The starting design is a 68-residue minibinder whose two helices lie against a largely helical sequence from Rickettsia acyl-[acyl-carrier-protein]--UDP-N-acetylglucosamine O-acyltransferase.

Target sequence: MSNTPKLENHYNKLLQDIMLKTLEQNKTLETYLIQEDFSSTLDELQKINAQLEEYCKIFALLERIKTELAEEDKVYN

Starting binder: SKEEIKLLKEIAKTNKEIIEKVVKAQELRKEGDPENEEIIKEIYKEAKKKEKEANKLLKKLLKLVKAN

Backbone model:
Amino acid sequence: MSNTPKLENHYNKLLQDIMLKTLEQNKTLETYLIQEDFSSTLDELQKINAQLEEYCKIFALLERIKTELAEEDKVYN
Amino acid sequence: SKEEIKLLKEIAKTNKEIIEKVVKAQELRKEGDPENEEIIKEIYKEAKKKEKEANKLLKKLLKLVKAN
Repeated sequence: MSNTPKLENHYNKLLQDIMLKTLEQNKTLETYLIQEDFSSTLDELQKINAQLEEYCKIFALLERIKTELAEEDKVYN
Repeated sequence: SKEEIKLLKEIAKTNKEIIEKVVKAQELRKEGDPENEEIIKEIYKEAKKKEKEANKLLKKLLKLVKAN
């Protein structure tokens, strides 16, 4: 196995884990909305938004890595 | 993929709408007018509907991430 698929698999696993955590946090958010708990609702939304920001960062890293490897192949080919 | 980016943007938009709704409900509650309580209840019902929308989008995103 080459290093590129292993690194891609690692980042894809991280993305999956972030989404699973975010789904769990959404269940918690529903409870706070039912309780009309403003402070808890806002805090949980901030945590969810932080998870989505982390997802975007990892997704961007993965896309940059794919782009850099494609450019290296052209140069050394 | 482009579909993942689209889902992320829609989830962020939905979460922003939930925040706006609960902020409005809190402002109404701070006014202390008992007539606002019915409005506040309706706002939280709408926020719950938006939360369910976000959950559906998250499940779609998870399926895409699992498919690689």

The binder's first helix runs along target Phe59, Tyr55, Leu52, Leu45 and Phe38. Its second returns past target Leu33, Asn26, Leu23, Met19 and Gln16. All structures and outcomes here come from computer prediction, not measurement. Each mutant is built on and compared with the running best, initially the starting design.

## Position 26

Problem: Binder Gln26 rests against target Phe38. Is the glutamine 26 to methionine mutant better, worse or the same for binding?

Solution: It is predicted to be worse and is set aside. No reliable bound arrangement emerges, so its contacts are unknown. This position may prefer a polar tip.

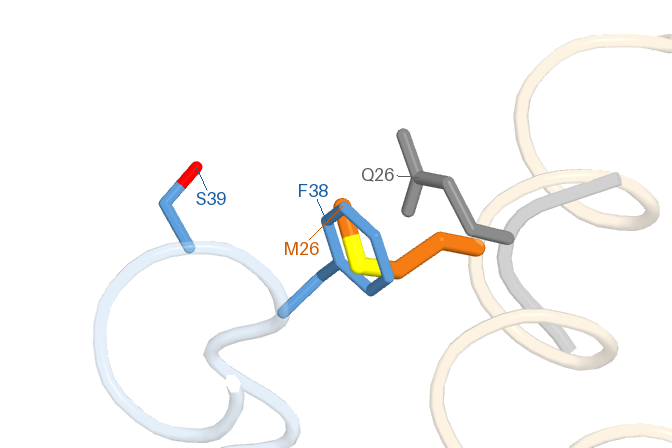
Glutamine 26 to methionine, overlaid on the earlier pose near target Phe38 and Ser39, with the old side chain gray, the new one orange and target residues blue. Throughout, dashed lines are the polar contacts of just the one model drawn; a bond that most other predictions lack is treated as absent in the text.

## Position 65

Problem: Binder Val65 touches target Leu15, Gln16 and Tyr55. Does valine 65 to glutamate give better affinity?

Solution: No, predicted affinity is poorer, and valine stays. The mutant cannot be placed with confidence, but burying a charge beside leucine and tyrosine is plausibly costly.

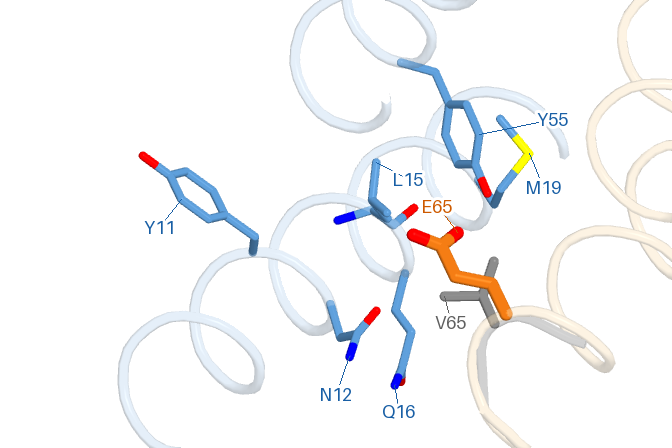
Valine 65 to glutamate, overlaid on the earlier pose near target Leu15, Gln16 and Tyr55.

## Position 5

Problem: Binder Ile5, early in the first helix, leans on target Phe59. What verdict would you give isoleucine 5 to lysine?

Solution: Unfavourable; computed binding goes down, and isoleucine stays. The new arrangement is uncertain, though a flexible, charged lysine probably covers an aromatic ring less well.

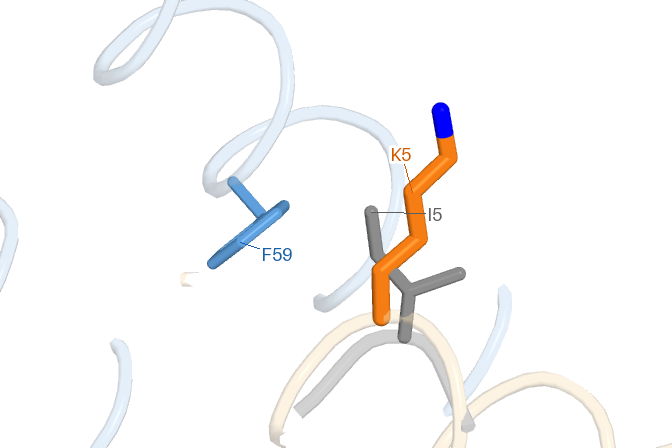
Isoleucine 5 to lysine beside target Phe59.

## Position 1

Problem: Ser1, at the binder's tip, only grazes target Phe59. Could serine 1 to threonine give a tighter hold?

Solution: No, the modelled hold stays similar, and the starting design stands. Threonine brushes target Phe59 and Glu63, probably too lightly to matter.

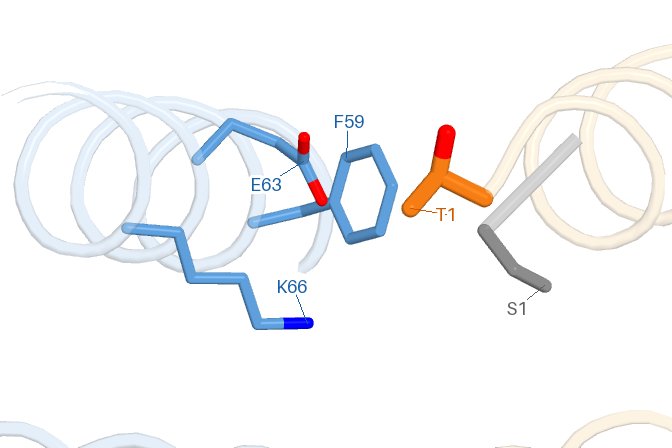
Serine 1 to threonine near target Phe59, Glu63 and Lys66.

## Position 58

Problem: Binder Leu58, in the second helix, meets target Met19, Thr22, Leu23 and Asn26. Does leucine 58 to isoleucine weaken or strengthen the grip?

Solution: It greatly strengthens the predicted grip, and this mutant becomes the running best. Isoleucine keeps target Thr22, Leu23 and Asn26 but gains no partner, so the contacts alone do not explain the change. Its beta branch, a fork right next to the backbone, may fit this surface more closely.

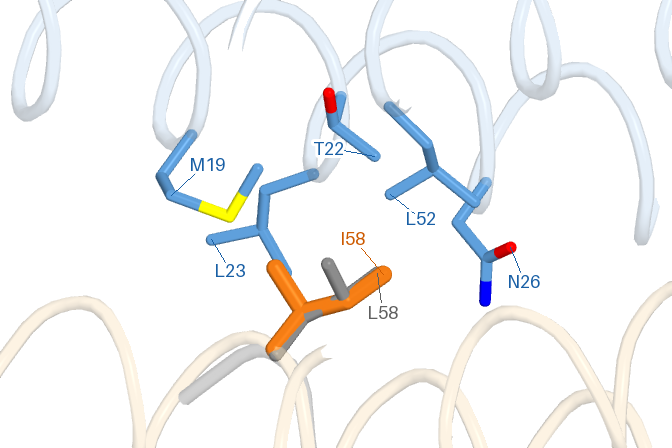
Leucine 58 to isoleucine among target Met19, Thr22, Leu23 and Asn26.

## Position 51

Problem: Binder Glu51 hydrogen-bonds to target Asn26 and lies against Leu29, Leu33 and the similarly charged Glu30. Is glutamate 51 to phenylalanine better, worse or the same?

Solution: Far worse in the prediction, so it is dropped. The ring keeps those neighbours and removes the charge repulsion, but this position's hydrogen bonding disappears, while binder Asn55 gains a bond to target Asn26. A bulky ring may sit poorly on this partly polar patch.

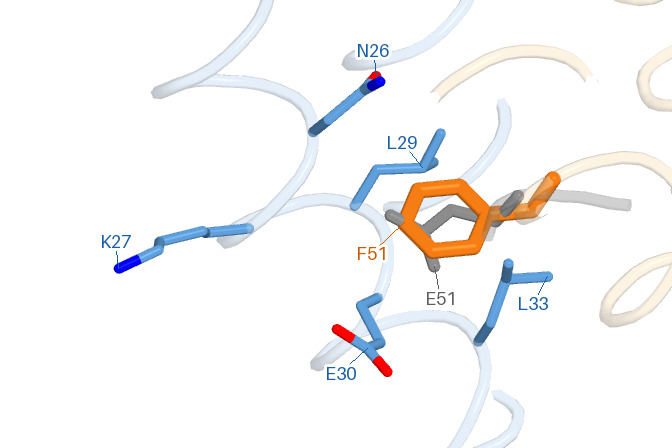
Glutamate 51 to phenylalanine near target Asn26, Leu29, Glu30 and Leu33.

## Position 62

Problem: Binder Leu62 sits against target Gln16, Met19 and Leu20. Does leucine 62 to phenylalanine improve affinity?

Solution: No, expected affinity is far poorer, and leucine stays. The ring additionally reaches target Leu23, and the first helix gains some packing, but backbone hydrogen bonds from binder Glu51 to target Asn26 and binder Val65 to target Asn12 vanish. The extra bulk may shift the second helix.

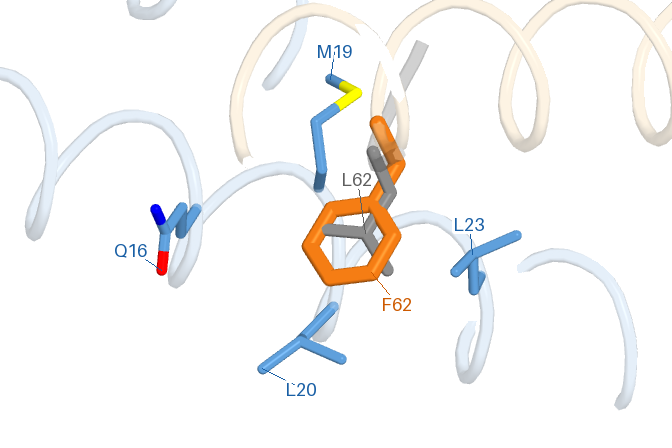
Leucine 62 to phenylalanine against target Gln16, Met19, Leu20 and Leu23.

## Position 44

Problem: Binder Tyr44, early in the second helix, touches target Leu33 and the loop residue Glu36. What is your verdict on tyrosine 44 to leucine?

Solution: Favourable; predicted binding goes up, making this the running best. Leucine trades target Leu33 for Phe38, which binder Ala25 now also touches, while binder Val22 and Val23 reach target Leu42. The smaller side chain may let this end settle closer, outweighing the loss of binder Glu51's hydrogen bonding to target Asn26.

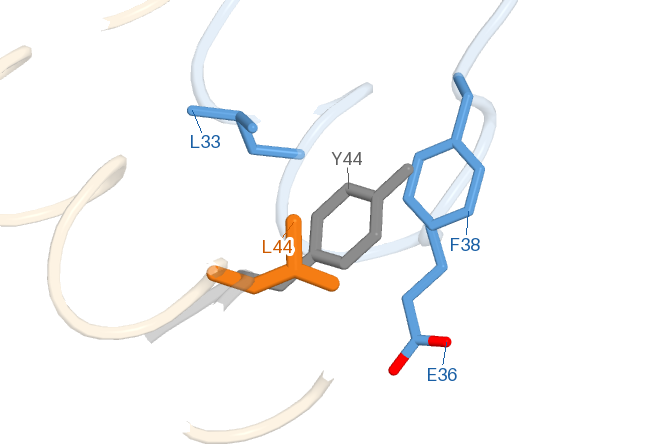
Tyrosine 44 to leucine near target Leu33, Glu36 and Phe38.

## Position 25

Problem: Binder Ala25 now lies against target Phe38. Could alanine 25 to leucine tighten the hold?

Solution: No, the computed hold is far looser, and alanine stays. Leucine still touches target Phe38, but binder Leu44 loses that ring, and hydrogen bonds rearrange around target Asn26 and Asn49. Crowding at Phe38 is a likely cause.

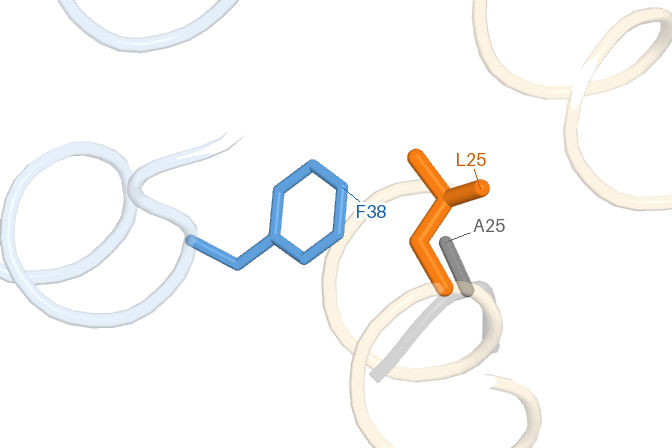
Alanine 25 to leucine beside target Phe38.

## Positions 44, 59 and 61

Problem: Binder Leu44 touches target Glu36 and Phe38, binder Lys59 meets target Leu23, and binder Leu61 spans target Met19 and Tyr55. Together, do leucine 44 to lysine, lysine 59 to methionine and leucine 61 to isoleucine weaken or strengthen the grip?

Solution: Neither; the modelled grip is essentially unchanged, and none is kept. Binder Lys44 leaves target Phe38 but forms a salt bridge with Glu36 and a hydrogen bond to the backbone of Ile34. The other substitutions keep their partners. Gains and losses may cancel, but their separate effects are unknown.

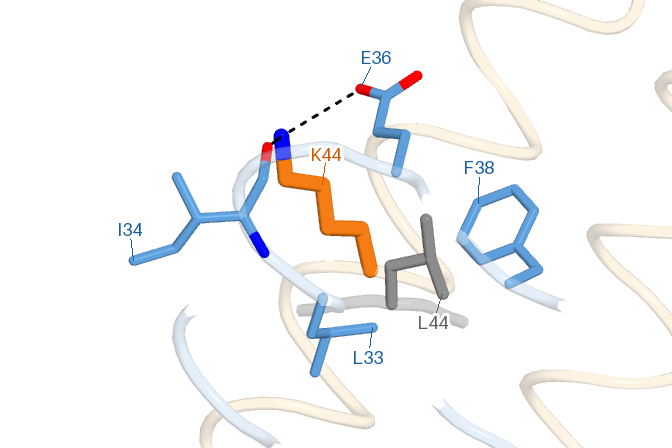
Leucine 44 to lysine near target Ile34, Glu36 and Phe38.

## Position 58 again

Problem: In the running best, binder Ile58 contacts target Met19, Thr22 and Leu23. Is isoleucine 58 to threonine better, worse or the same?

Solution: Predicted binding is about the same, so isoleucine remains. Threonine loses target Met19 but keeps Thr22 and Leu23. Like isoleucine and unlike leucine, it is beta-branched, which suggests that shape matters more here than hydrophobic bulk.

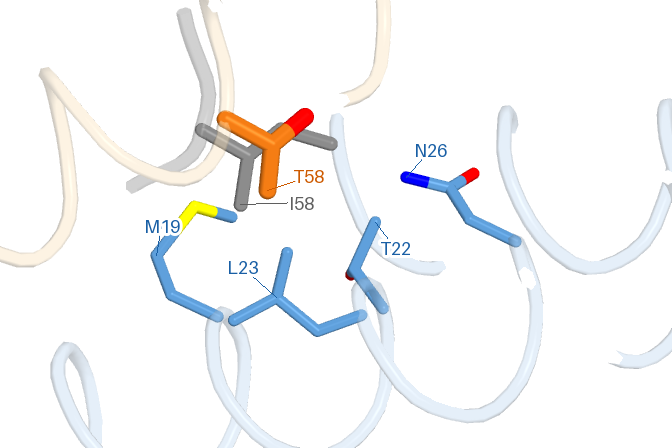
Isoleucine 58 to threonine near target Met19, Thr22 and Leu23.

## Position 61

Problem: Binder Leu61 rests on target Met19 and Tyr55. Does leucine 61 to phenylalanine give better affinity?

Solution: No, computed affinity is much poorer, and the substitution is dropped. The ring keeps target Met19 but loses Tyr55. Binder Val65 also loses its backbone hydrogen bond to target Asn12, and binder Lys66 leaves target Gln16, as though the ring pries this helix end away.

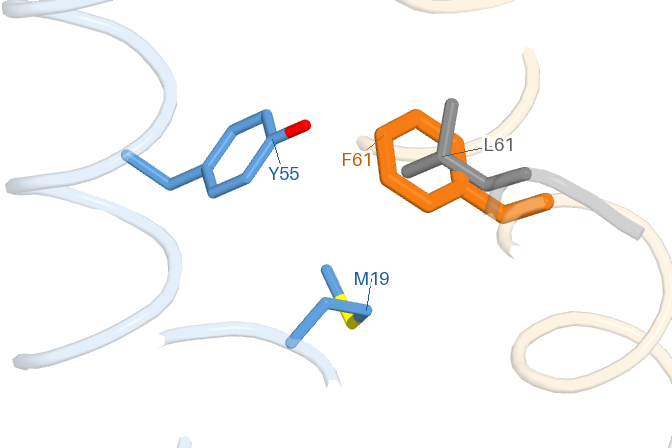
Leucine 61 to phenylalanine beside target Met19 and Tyr55.

## Positions 15, 23 and 51

Problem: Binder Asn15 only skims target Leu45, Ile48, Asn49 and Leu52. Binder Val23 touches target Leu42, and binder Glu51 sits near the negative target Glu30. What verdict would you give asparagine 15 to histidine, valine 23 to alanine and glutamate 51 to valine together?

Solution: Favourable; predicted binding rises, and all three enter the running best. Binder His15 fits against target Leu45 and Ile48 and hydrogen-bonds to Asn26. Binder Val51 meets target Asn26 and Glu30 without repulsion, while binder Ala23 just brushes target Leu42. Fuller packing and charge relief may both help, but no single substitution can be credited.

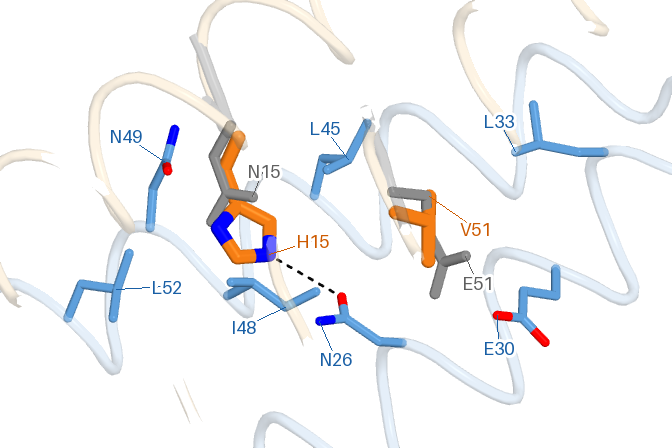
Asparagine 15 to histidine and glutamate 51 to valine near target Asn26, Glu30, Leu45 and Ile48.

## Positions 25, 26 and 59

Problem: Binder Ala25 and Gln26 touch target Phe38, and binder Lys59 touches target Leu23. Could alanine 25 to phenylalanine, glutamine 26 to tyrosine and lysine 59 to asparagine give a tighter hold?

Solution: No, the expected hold is far looser, and none is kept. Both rings meet target Phe38, and binder Phe25 also reaches target Glu36. However, binder Leu44 loses target Phe38, binder His15 loses target Leu45, and binder Asn59 scarcely reaches target Leu23. This resembles the suspected crowding by leucine at position 25, though any of the substitutions could contribute.

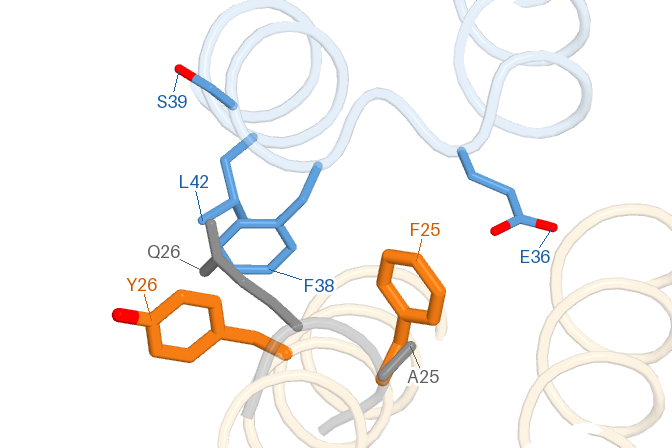
Glutamine 26 to tyrosine and alanine 25 to phenylalanine near target Glu36, Phe38 and Leu42.

## Position 26 again

Problem: Binder Gln26 still leans on target Phe38. Does glutamine 26 to arginine weaken or strengthen the grip?

Solution: Neither; the predicted grip hardly changes, and glutamine stays. Arginine keeps target Phe38 and adds Leu42. Like glutamine, it has a strongly polar tip, which may explain why it is tolerated where methionine, on an earlier design, is not.

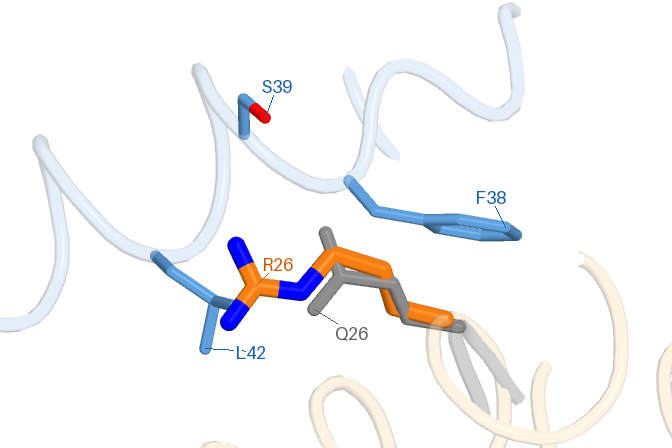
Glutamine 26 to arginine near target Phe38, Ser39 and Leu42.

## Position 61 again

Problem: Binder Leu61 still bridges target Met19 and Tyr55. Is leucine 61 to arginine better, worse or the same?

Solution: Modelled binding is worse, so leucine stays. Arginine keeps target Met19 and swaps packing against Tyr55 for a hydrogen bond, while binder Val65 loses target Asn12 and Gln16. As with phenylalanine, a larger side chain seems to unsettle this helix end.

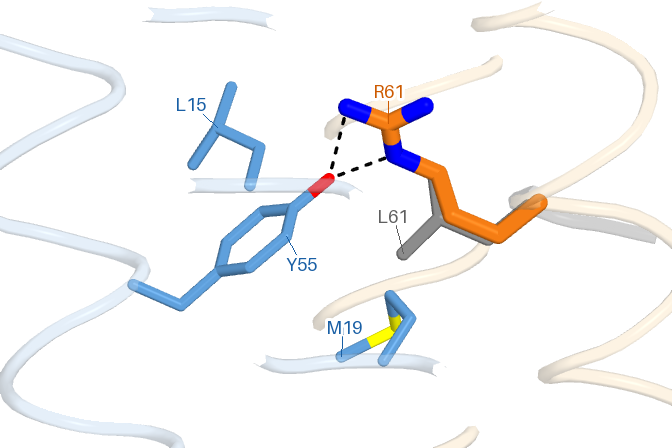
Leucine 61 to arginine near target Leu15, Met19 and Tyr55.

## The resulting design

The overall best carries leucine 58 to isoleucine, tyrosine 44 to leucine, asparagine 15 to histidine, valine 23 to alanine and glutamate 51 to valine. It is predicted to bind far better than the start, with a confidently modelled interface.

Final binder: SKEEIKLLKEIAKTHKEIIEKVAKAQELRKEGDPENEEIIKEILKEAKKKVKEANKLIKKLLKLVKAN

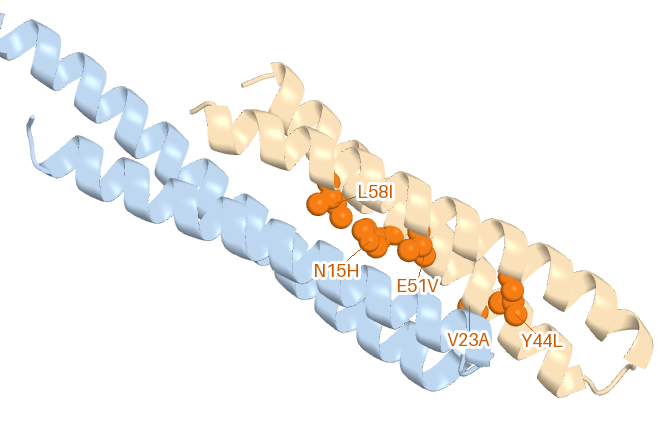
The whole final complex, with the target pale blue, the binder pale orange and side chains that differ from the start as orange spheres.

## What this target wants

The predictions favour compact, mostly aliphatic side chains against the target's helices. On the binder's first helix, Ile5, Leu8, Ile11, Ile18, Ile19 and Val22 cover the hydrophobic strip from target Phe59 to Phe38, although only position 5 is tested. On the second, they favour a beta-branched residue at 58 against target Thr22 and Leu23, leucine-sized residues at 61 and 62 around target Met19, and valine over glutamate at 65.

Around target Phe38, the preferred binder has alanine at 25, leucine rather than tyrosine at 44, and glutamine or arginine at 26. Near target Asn26 and Glu30, binder His15 and Val51 are favoured as part of a set with the more distant Ala23. Binder Arg29 and Lys52 add modelled salt bridges to target Glu36 and Glu30, respectively.

The predictions argue against phenylalanine at binder positions 51, 61 and 62, bulk at 25, methionine at 26, and the charged replacements tried at 5, 61 and 65. A larger side chain that reaches more of the target seems to help little if it pulls its neighbours out of contact.